Biochemist: The target is a Rap1a/Tai family immunity protein from Rhodobacterales, and the binder is an 85-residue minibinder.
Target sequence: MKHLVLATILTSSAGVVSAQSLDGNALWEVCSSTVRSDEAFCSGYVFGVNDGGMYTALAAQQNVEGSSLQETMRAVTDVLGYCTPNTVNSVQMVDVFVAYLKENPELRHIPAQILFTNALTEAFPCE
Starting binder: NELKEEYKESKEEAKELLKEVVEEKGLDPDEEYDDFDDMLEGADEDFEAAAAADDDDDFESILNIISASLKLNNILALIQVIKNR

Here is the predicted structure of the unmutated complex.
């Protein structure tokens, strides 16, 4: 009975380890690499999280009253949690994310999409 | 390349869609076109950065054109959301 409970706990721990595959450690290793495929993965991850967040926030606006571009975009950024100036491109977002990972090694165990959002919120807070 | 051609076509699509939406929804054209121009300027800056680097750094040029395309797609999606309301 006790050995089965112990084996179950170890199996559950293995499942938690598999969930950590895209944390700040994984992204720091890939984003700090000079290998072209790692650079492409890093950029693609950042572009994807930002674009996916934007789409999700936009989809939430489908049934909301409001009619102007500015009003709708403000509602989008309120959901997104960060407000990037129009002149910031996705390459700069990569640099912001990588700098955040470099400066905060104690946080790298957190899922990478959370770290990305926190990095962008810190760099580009909404007023 | 093909991404640059698609960017230009999508930009014209966004302009036509906004014109339609402003008329259909009775929006203030002065405010909406000004906001659109500001957002489009950001996307165009990324596009021009890609064009300027085209000869010597194809990886950086690719990243910049993708960034421009993503910004333009977000503008299109924003206008489409307003149209669908």
């Amino acid at each position: 009975m006790k050995h089965l409970v112990l084996a179950t706990i170890l199996t559950s721990s293995a499942g938690v380890v598999s969930a950590q595959s895209l944390d700040g450690n994984a992204l720091w290793e890939v984003c700090s690499s000079t290998v072209r495929s790692d650079e492409a993965f890093c950029s693609g991850y950042v572009f994807g999280v930002n674009d996916g967040g934007m789409y999700t926030a936009l989809a939430a606006q489908q049934n909301v009253e409001g009619s102007s571009l500015q009003e709708t975009m403000r509602a989008v950024t309120d959901v997104l949690g960060y407000c990037t100036p129009n002149t910031v491109n996705s390459v700069q977002m990569v640099d912001v994310f990588v700098a955040y990972l470099k400066e905060n090694p104690e946080l790298r165990h957190i899922p990478a999409q959370i770290l990305f959002t926190n990095a962008l919120t810190e760099a580009f807070p909404c007023e | 390349n093909e991404l640059k051609e698609e960017y230009k076509e999508s930009k014209e699509e966004a302009k036509e869609l906004l014109k339609e939406v402003v008329e259909e929804k009775g929006l203030d054209p002065d405010e909406e076109y000004d906001d659109f121009d500001d957002m489009l300027e950001g996307a165009d800056e990324d596009f021009e950065a890609a064009a300027a680097a085209d000869d010597d750094d194809d990886f950086e040029s690719i990243l910049n054109i993708i960034s421009a395309s993503l910004k333009l797609n977000n503008i299109l999606a924003l206008i489409q959301v307003i149209k669908n309301r």
All structures and binding outcomes discussed here are computed predictions; none has been measured.
The first mutant carries four mutations. On helix 2, Phe36His replaces a ring that only grazes the target's Leu69, and Met39Glu replaces a side chain lying against that same leucine. On helix 3, Leu63Ala removes a contact with the target's Ser43, Phe47 and Val91, and Leu78Tyr alters a residue that sits against the target's Leu58, Leu69, Thr72 and Met73. What is the expected binding outcome relative to the starting design?

Structural biologist: Likely impaired, and by a large margin, so the starting design stays the best so far. The model finds no dependable placement for this mutant, so there are no new contacts to read. Putting a charge at 39 and trimming 63 both work against a greasy surface, which may be part of the reason, but the four mutations can't be separated.

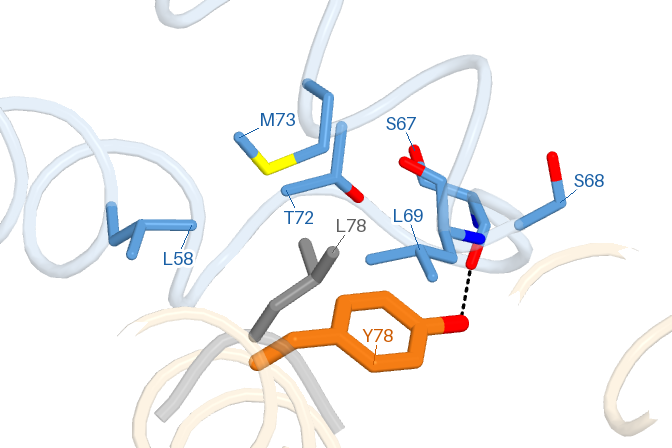
Close-up of Leu78Tyr, with the old side chain in gray, the new one in orange and the target's Leu58, Ser67, Ser68, Leu69, Thr72 and Met73 in blue. Each close-up shows one of several predicted models, with close polar atoms joined by dashes; the text goes by what most predictions agree on, which may be fewer bonds.

Biochemist: Asp35Arg comes next, alone, on the starting design. Asp35 is on helix 2 and rests against the target's Leu69. Does reversing its charge give better affinity?

Structural biologist: No, the predicted affinity is about equal, and the best design so far is unchanged. Arg35 still lies against the target's Leu69 and also reaches Gln70, while the binder's Leu70 loses its contact with the target's Asp51. Neither target residue touched by Arg35 is charged, which may be why the sign of the charge matters little here.

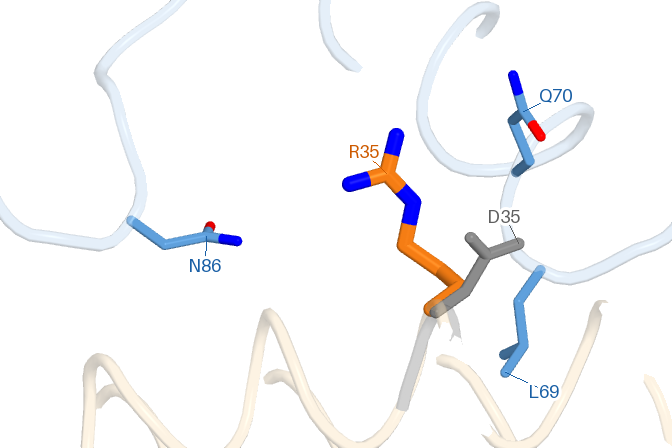
Close-up of Asp35Arg, with the target's Leu69, Gln70 and Asn86.

Biochemist: Glu23Lys is another charge reversal, this time on helix 1, where Glu23 has no lasting contact with the target. If the binder carried it, would its binding get stronger?

Structural biologist: No, binding is predicted to stay about the same, so the mutation isn't carried forward. Lys23 has no lasting contact either. A residue that doesn't meet the target probably has little direct influence on binding.

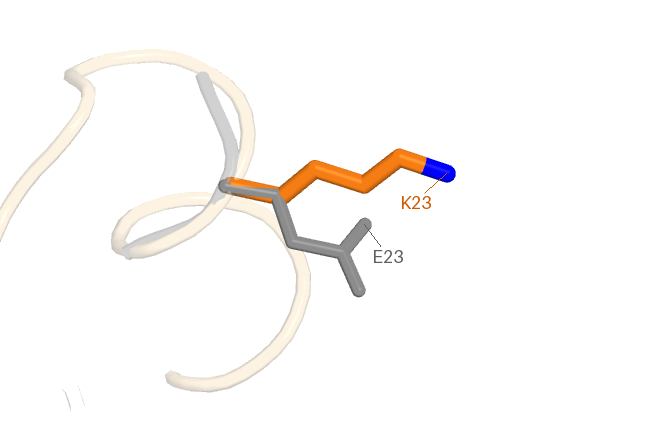
Close-up of Glu23Lys, where no target residue is close enough to be drawn.

Biochemist: Now Leu78Phe by itself. Leu78, on helix 3, touches the target's Leu58, Leu69, Thr72 and Met73. Is binding preserved when a ring takes its place?

Structural biologist: No, it's predicted to be reduced, and Leu78 stays. Phe78 keeps Leu58, Thr72 and Met73 and adds the target's Met54 and Val76, but it gives up Leu69. Nearby, the binder's Leu70 loses Asp51, Asn74 loses Met54 and Val81 loses Gln61. The likely reason is size: the bulkier ring gains contacts of its own at its neighbors' expense.

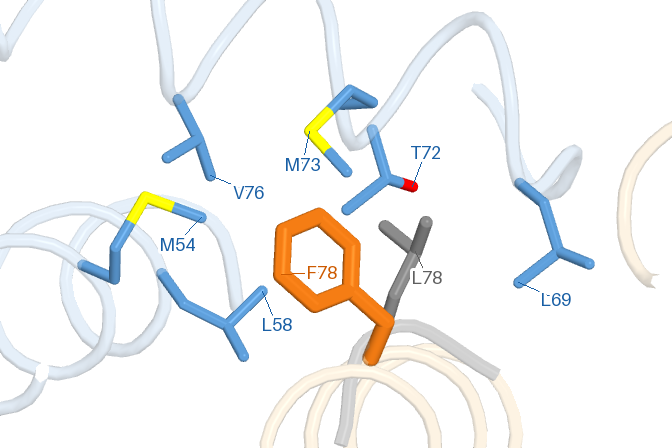
Close-up of Leu78Phe, with the target's Met54, Leu58, Leu69, Thr72, Met73 and Val76.

Biochemist: The next mutant has four mutations. Leu18Ile is on helix 1, against the target's Leu69, and Ile66Val is on helix 3, against Phe47. Asn84Asp, near the end of helix 3, replaces a residue that just brushes the target's Gln62. Arg85Thr, at the C-terminus, removes a side chain that hydrogen-bonds to Thr72 and to the backbone of Gln61, Val64 and Gly66. Does this binder attach better than before?

Structural biologist: No, it's predicted to attach far less well, and the best design so far stands. Again the model settles on no reliable placement, so the new contacts are unknown. Threonine is too short to replace all that arginine reaches, which may contribute, but nothing here isolates it from the other three mutations.

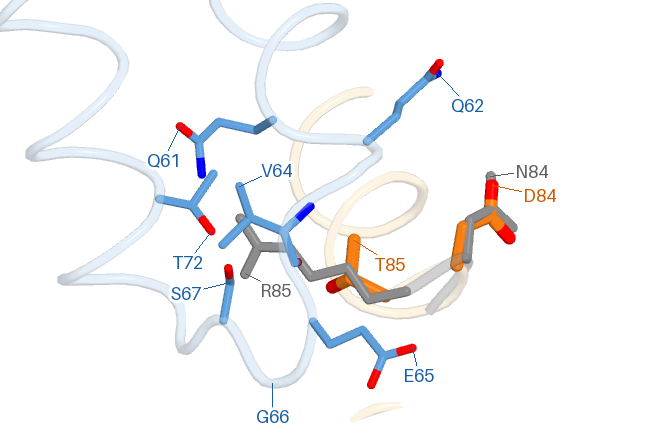
Close-up of Arg85Thr and Asn84Asp, with the target's Gln61, Gln62, Val64, Glu65, Gly66, Ser67 and Thr72.

Biochemist: Asn64Tyr is a single mutation on helix 3. Asn64 hydrogen-bonds to the target's Asn89. What outcome is expected relative to the best design so far?

Structural biologist: Likely improved, so Tyr64 is carried forward into the new best design. The hydrogen bond is gone, but the tyrosine lies against the target's Asn89 and Val91. A large aromatic side chain can cover both a polar and a greasy neighbor, which probably outweighs the lost bond.

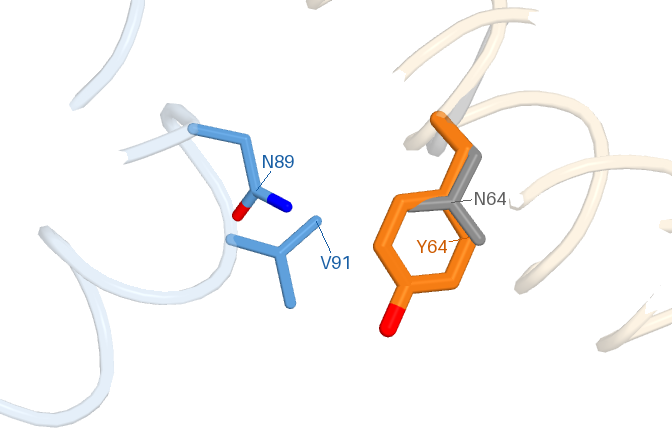
Close-up of Asn64Tyr, with the target's Asn89 and Val91.

Biochemist: With Tyr64 in place, take Leu18Phe on helix 1. In this design Leu18 makes only slight contact with the target's Leu69. Does the larger side chain give better affinity?

Structural biologist: No, about equal affinity is predicted, and Leu18 is kept. Phe18 does sit more firmly against the target's Leu69. That one extra greasy contact, at the margin of the interface, is apparently too little to change the prediction.

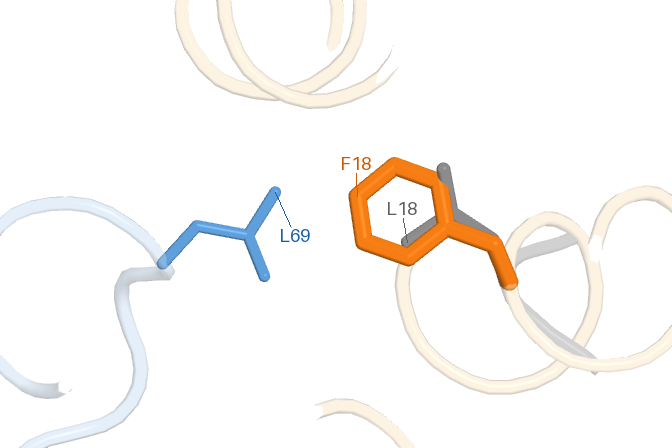
Close-up of Leu18Phe, with the target's Leu69.

Biochemist: Met39Val is a single mutation on helix 2, where Met39 lies against the target's Leu69. Would binding get stronger?

Structural biologist: No, the prediction is that it would weaken, so Met39 remains. Val39 touches the target's Met73 instead of Leu69, and the binder's Asp35 loses Leu69 as well. Valine is shorter than methionine, which may be why the contact with Leu69 isn't kept.

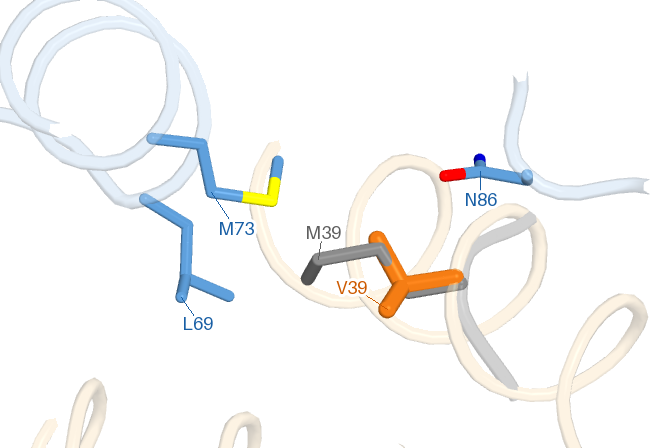
Close-up of Met39Val, with the target's Leu69, Met73 and Asn86.

Biochemist: Three mutations follow together. Glu45Pro is on helix 2, where Glu45 grazes the target's Thr87. Leu78Val is on helix 3, where Leu78 meets Leu58, Leu69 and Thr72. Asn84His changes the residue that lightly touches Gln62. Is binding preserved?

Structural biologist: No, it's predicted to be reduced, and none of the three is kept. Val78 holds the target's Leu69 and Thr72 and gains Met73 but loses Leu58, while Pro45 and His84 make no lasting contact. Elsewhere, the binder's Phe36 and Met39 gain contacts, but Asp35 loses Leu69, Asp46 loses Asn89 and Lys71 loses its hydrogen bond to the backbone of Val88. Proline tends to disrupt helices, so Glu45Pro may be involved, though the mutations aren't tested apart.

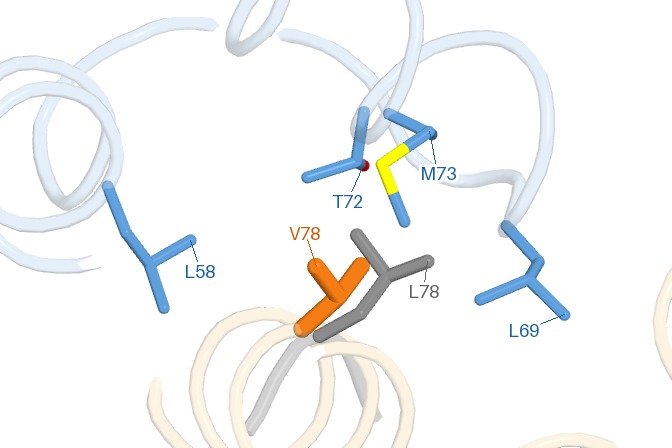
Close-up of Leu78Val, with the target's Leu58, Leu69, Thr72 and Met73.

Biochemist: Leu70Gln puts a polar side chain on helix 3, where Leu70 lies against the target's Phe47 and Asp51. Does the binder attach better with it?

Structural biologist: Yes, it's predicted to attach better, and Gln70 joins Tyr64 in the new best design. The contacts don't explain this, because Gln70 touches the same two residues. One plausible inference is that a polar amide suits the charged Asp51 better than a greasy leucine does.

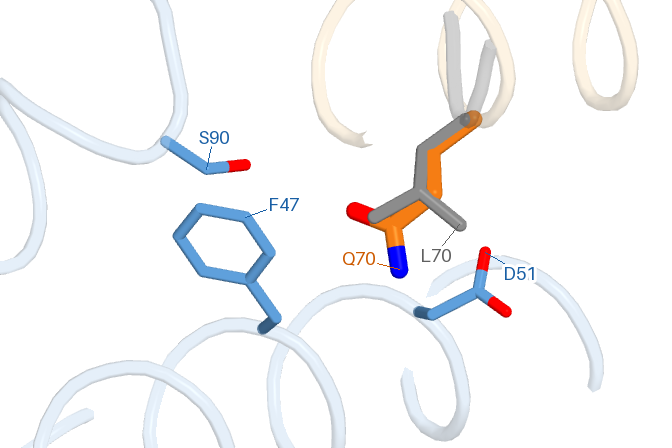
Close-up of Leu70Gln, with the target's Phe47, Asp51 and Ser90.

Biochemist: On that design, a triple mutant. Gly42Ser is on helix 2, close to the target's Asn86 but hardly touching it. Phe59Pro is on helix 3, where Phe59 covers Arg36, Glu39 and Ala40. Leu78Lys changes the residue against Leu58, Leu69, Thr72 and Met73. What is the expected outcome?

Structural biologist: Likely impaired, severely, so the best design so far doesn't change. No trustworthy placement emerges, and the new contacts can't be described. Losing an aromatic ring to a helix-disrupting proline and placing a charge among greasy residues are both plausible causes, but their shares are unknown.

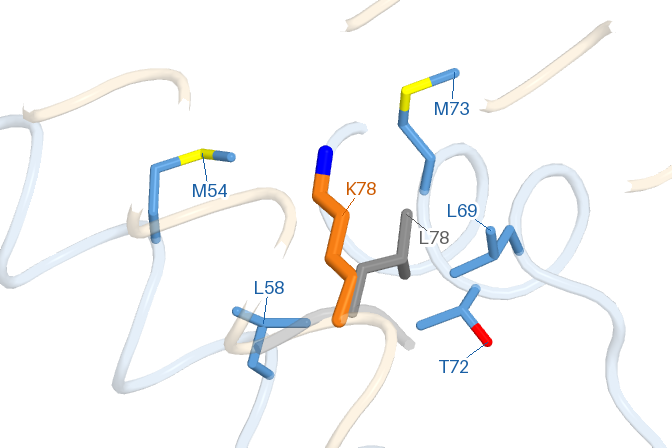
Close-up of Leu78Lys, with the target's Met54, Leu58, Leu69, Thr72 and Met73.

Biochemist: Four mutations again. Asp35Glu is on helix 2, against the target's Leu69. On helix 3, Glu60Val changes a residue without lasting contact, and Ile82Leu one that meets Ser67, Leu69 and Thr72. Arg85Gln replaces the C-terminal side chain that bonds to Thr72 and to the backbone of Gln61, Val64 and Gly66. Is affinity better?

Structural biologist: No, it's predicted to be about equal, and the four aren't carried forward. Glu35 touches the target's Leu69 and Gln70. Leu82 swaps Thr72 for Ser68, and Gln85 keeps the three backbone hydrogen bonds but not the one to Thr72. Gln70 gains a hydrogen bond to the backbone of Phe47, while the binder's Leu27 and Leu78 each lose a contact. These are mostly like-for-like swaps in size or polarity, which fits a balanced result.

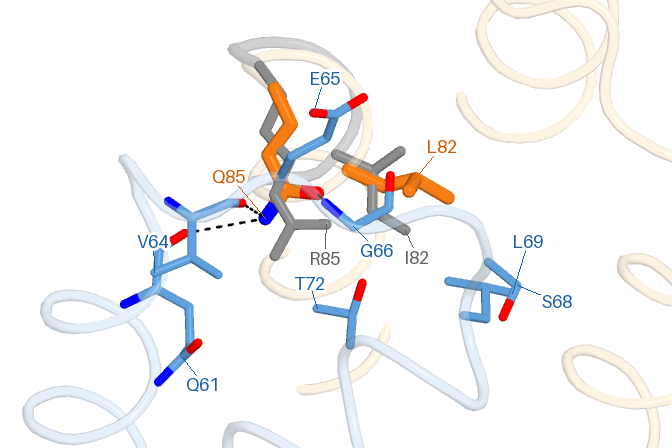
Close-up of Arg85Gln and Ile82Leu, with the target's Gln61, Val64, Glu65, Gly66, Ser68, Leu69 and Thr72.

Biochemist: The next four are Glu32Ala, Asp46Gln, Asp57Glu and Ile66Ala. On helix 2, Glu32 touches the target's Ser68 and hydrogen-bonds to the backbone of Leu69, and Asp46 touches Asn89. Asp57, in a loop, forms a salt bridge with Arg36. Ile66, on helix 3, lies against Phe47. If the binder carried all four, would binding get stronger?

Structural biologist: No, it's predicted to weaken greatly, and all four are dropped. Gln46 does gain a hydrogen bond to the target's Asn89, and Gln70 gains two. But Ala32 and Ala66 keep only faint contact, and Glu57 loses the salt bridge. Alanine is too small to replace either side chain, a likely factor, though the damage can't be assigned to any one mutation.

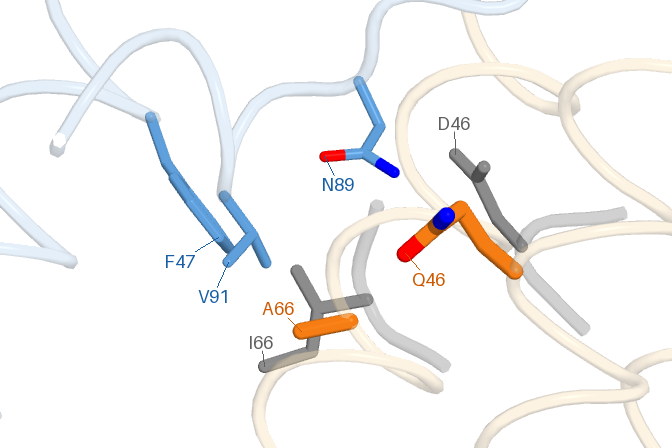
Close-up of Asp46Gln and Ile66Ala, with the target's Phe47, Asn89 and Val91.

Biochemist: Another four. Asp38Glu is on helix 2, beside the target's Asn86 with slight contact. The rest are on helix 3: Asn74Phe, where Asn74 touches Met54; Ile79Leu, where Ile79 grazes Leu69; and Val81Phe, where Val81 meets Leu58, Gln61 and Gln62. Is binding preserved?

Structural biologist: Preserved and improved, according to the prediction, and all four enter the new best design. Phe74 now spans the target's Met54, Tyr55, Leu58, Met73 and Val76. Leu79 rests against Leu69, and Phe81 reaches Leu58, Gln61 and Thr72. The backbone of the binder's Asn73 also hydrogen-bonds to Tyr55, though Arg85 loses two of its backbone hydrogen bonds. Added aromatic surface over a greasy patch is the likely reason, but the mutations aren't separated.

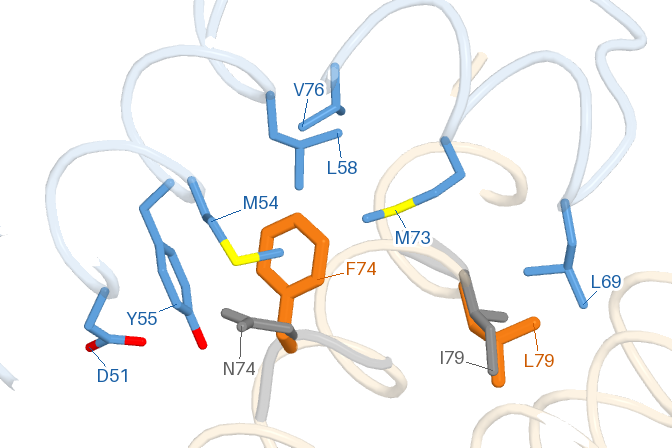
Close-up of Asn74Phe and Ile79Leu, with the target's Asp51, Met54, Tyr55, Leu58, Leu69, Met73 and Val76.

Biochemist: Leu72Ile is a single mutation on helix 3, at a residue with no lasting target contact. Does the binder attach better?

Structural biologist: No, about as before is the prediction, and Leu72 stays. Ile72 doesn't meet the target either. Gln70 gains a hydrogen bond to the backbone of Phe47 and Leu78 regains Met73, without a visible benefit. The two side chains are alike in size and greasiness, which fits the small effect.

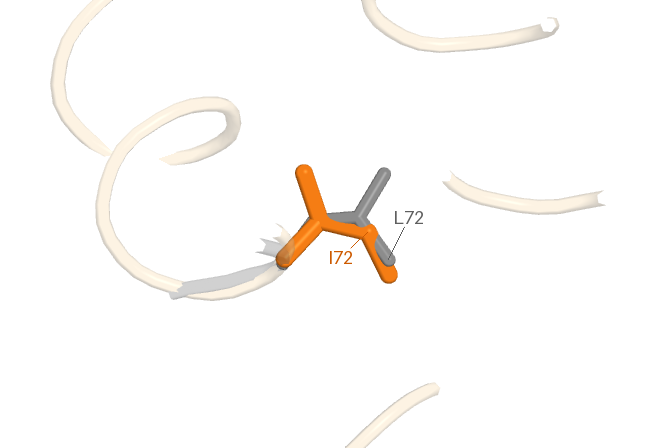
Close-up of Leu72Ile, where no target residue is close enough to be drawn.

Biochemist: Next, three together. Ala49Lys and Asp54Glu are on helix 2, at positions without lasting contact. Arg85Asn is at the C-terminus, where Arg85 now lies against the target's Val64. What outcome is expected?

Structural biologist: Likely improved, and the three are carried into the new best design. Lys49 comes just within reach of the target's Asn89, Glu54 still makes no lasting contact, and Asn85 only skims Glu65 and Gly66. The binder's Asp46 gains a hydrogen bond to Asn89 and Lys71 also touches it, while Leu78 loses Leu58. The firmer hold on Asn89 may help, but the contacts don't say which mutation matters.

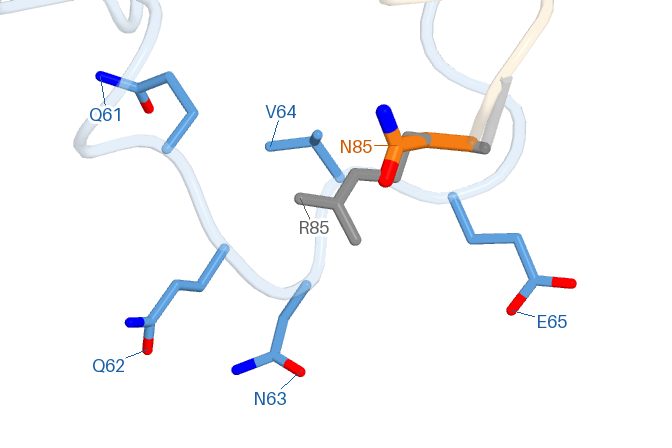
Close-up of Arg85Asn, with the target's Gln61, Gln62, Asn63, Val64 and Glu65.

Biochemist: Leu27Tyr, alone, is in the loop between helices 1 and 2. Leu27 sits lightly against the target's Gly66, Ser67 and Ser68. Does tyrosine improve affinity?

Structural biologist: No, poorer affinity is predicted, so Leu27 is retained. Tyr27 gains a hydrogen bond to the backbone of the target's Ser67. However, the binder's Glu32 loses both Ser68 and its hydrogen bond to the backbone of Leu69, and Phe74 loses Tyr55. The larger side chain probably disturbs its surroundings more than its new bond repays.

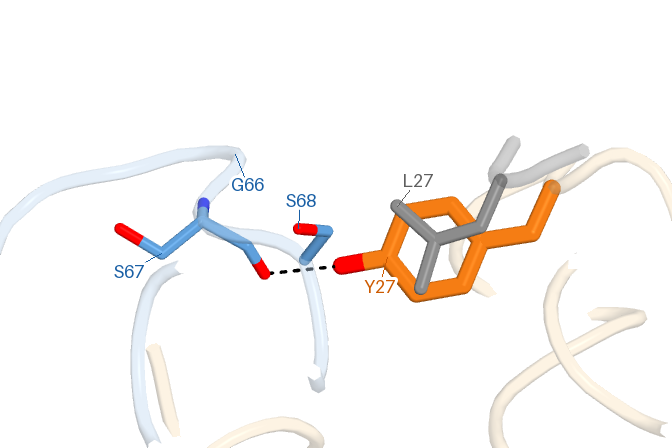
Close-up of Leu27Tyr, with the target's Gly66, Ser67 and Ser68.

Biochemist: Which design is the best overall, then, and what does this target want from a binder?

Structural biologist: The best is the one that gained Ala49Lys, Asp54Glu and Arg85Asn, on top of Asn64Tyr, Leu70Gln, Asp38Glu, Asn74Phe, Ile79Leu and Val81Phe. It is predicted to bind far better than the starting design.
Final binder: NELKEEYKESKEEAKELLKEVVEEKGLDPDEEYDDFDEMLEGADEDFEKAAAAEDDDDFESILYIISASQKLNFILALLQFIKNN

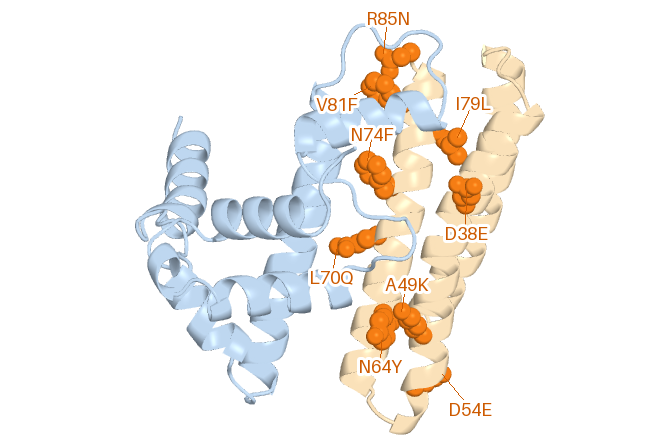
The whole final complex, with the target in pale blue, the binder in pale orange and the side chains that differ from the start as orange spheres.

Structural biologist: Helix 3 carries most of the modelled interface, and helix 2 supports it. At 78 the predictions favor leucine: phenylalanine alone is worse, and the mutants containing tyrosine, valine or lysine there all do worse too. At 39 they favor methionine over valine, and a mutant including glutamate fares badly. Position 64 suits a large aromatic, facing the target's Asn89 and Val91, and position 70 suits a polar amide near Phe47 and Asp51.

Aromatics at 74 and 81, over the target's Met54 to Leu58 stretch and its surroundings, look favorable, but they were tested only together with other mutations. Phe59, Leu63 and Ile66 are best left as greasy side chains of good size, and Glu32 and Asp57 as they are, with the same caution. Ser67 and Lys71 also make hydrogen bonds to the target, but no mutant tests them.

Positions 23, 35 and 72 tolerate change, and 18 accepts phenylalanine. Arg85 seems replaceable, since mutants with glutamine or asparagine there hold up or improve, although one including threonine fails. What the predictions advise against is charge or poorly matched size at 78, a bulky tyrosine at 27, and, more tentatively, proline within helices 2 and 3. A new contact is no guarantee: several mutants gain one and are still predicted to bind worse, often while neighboring contacts are lost.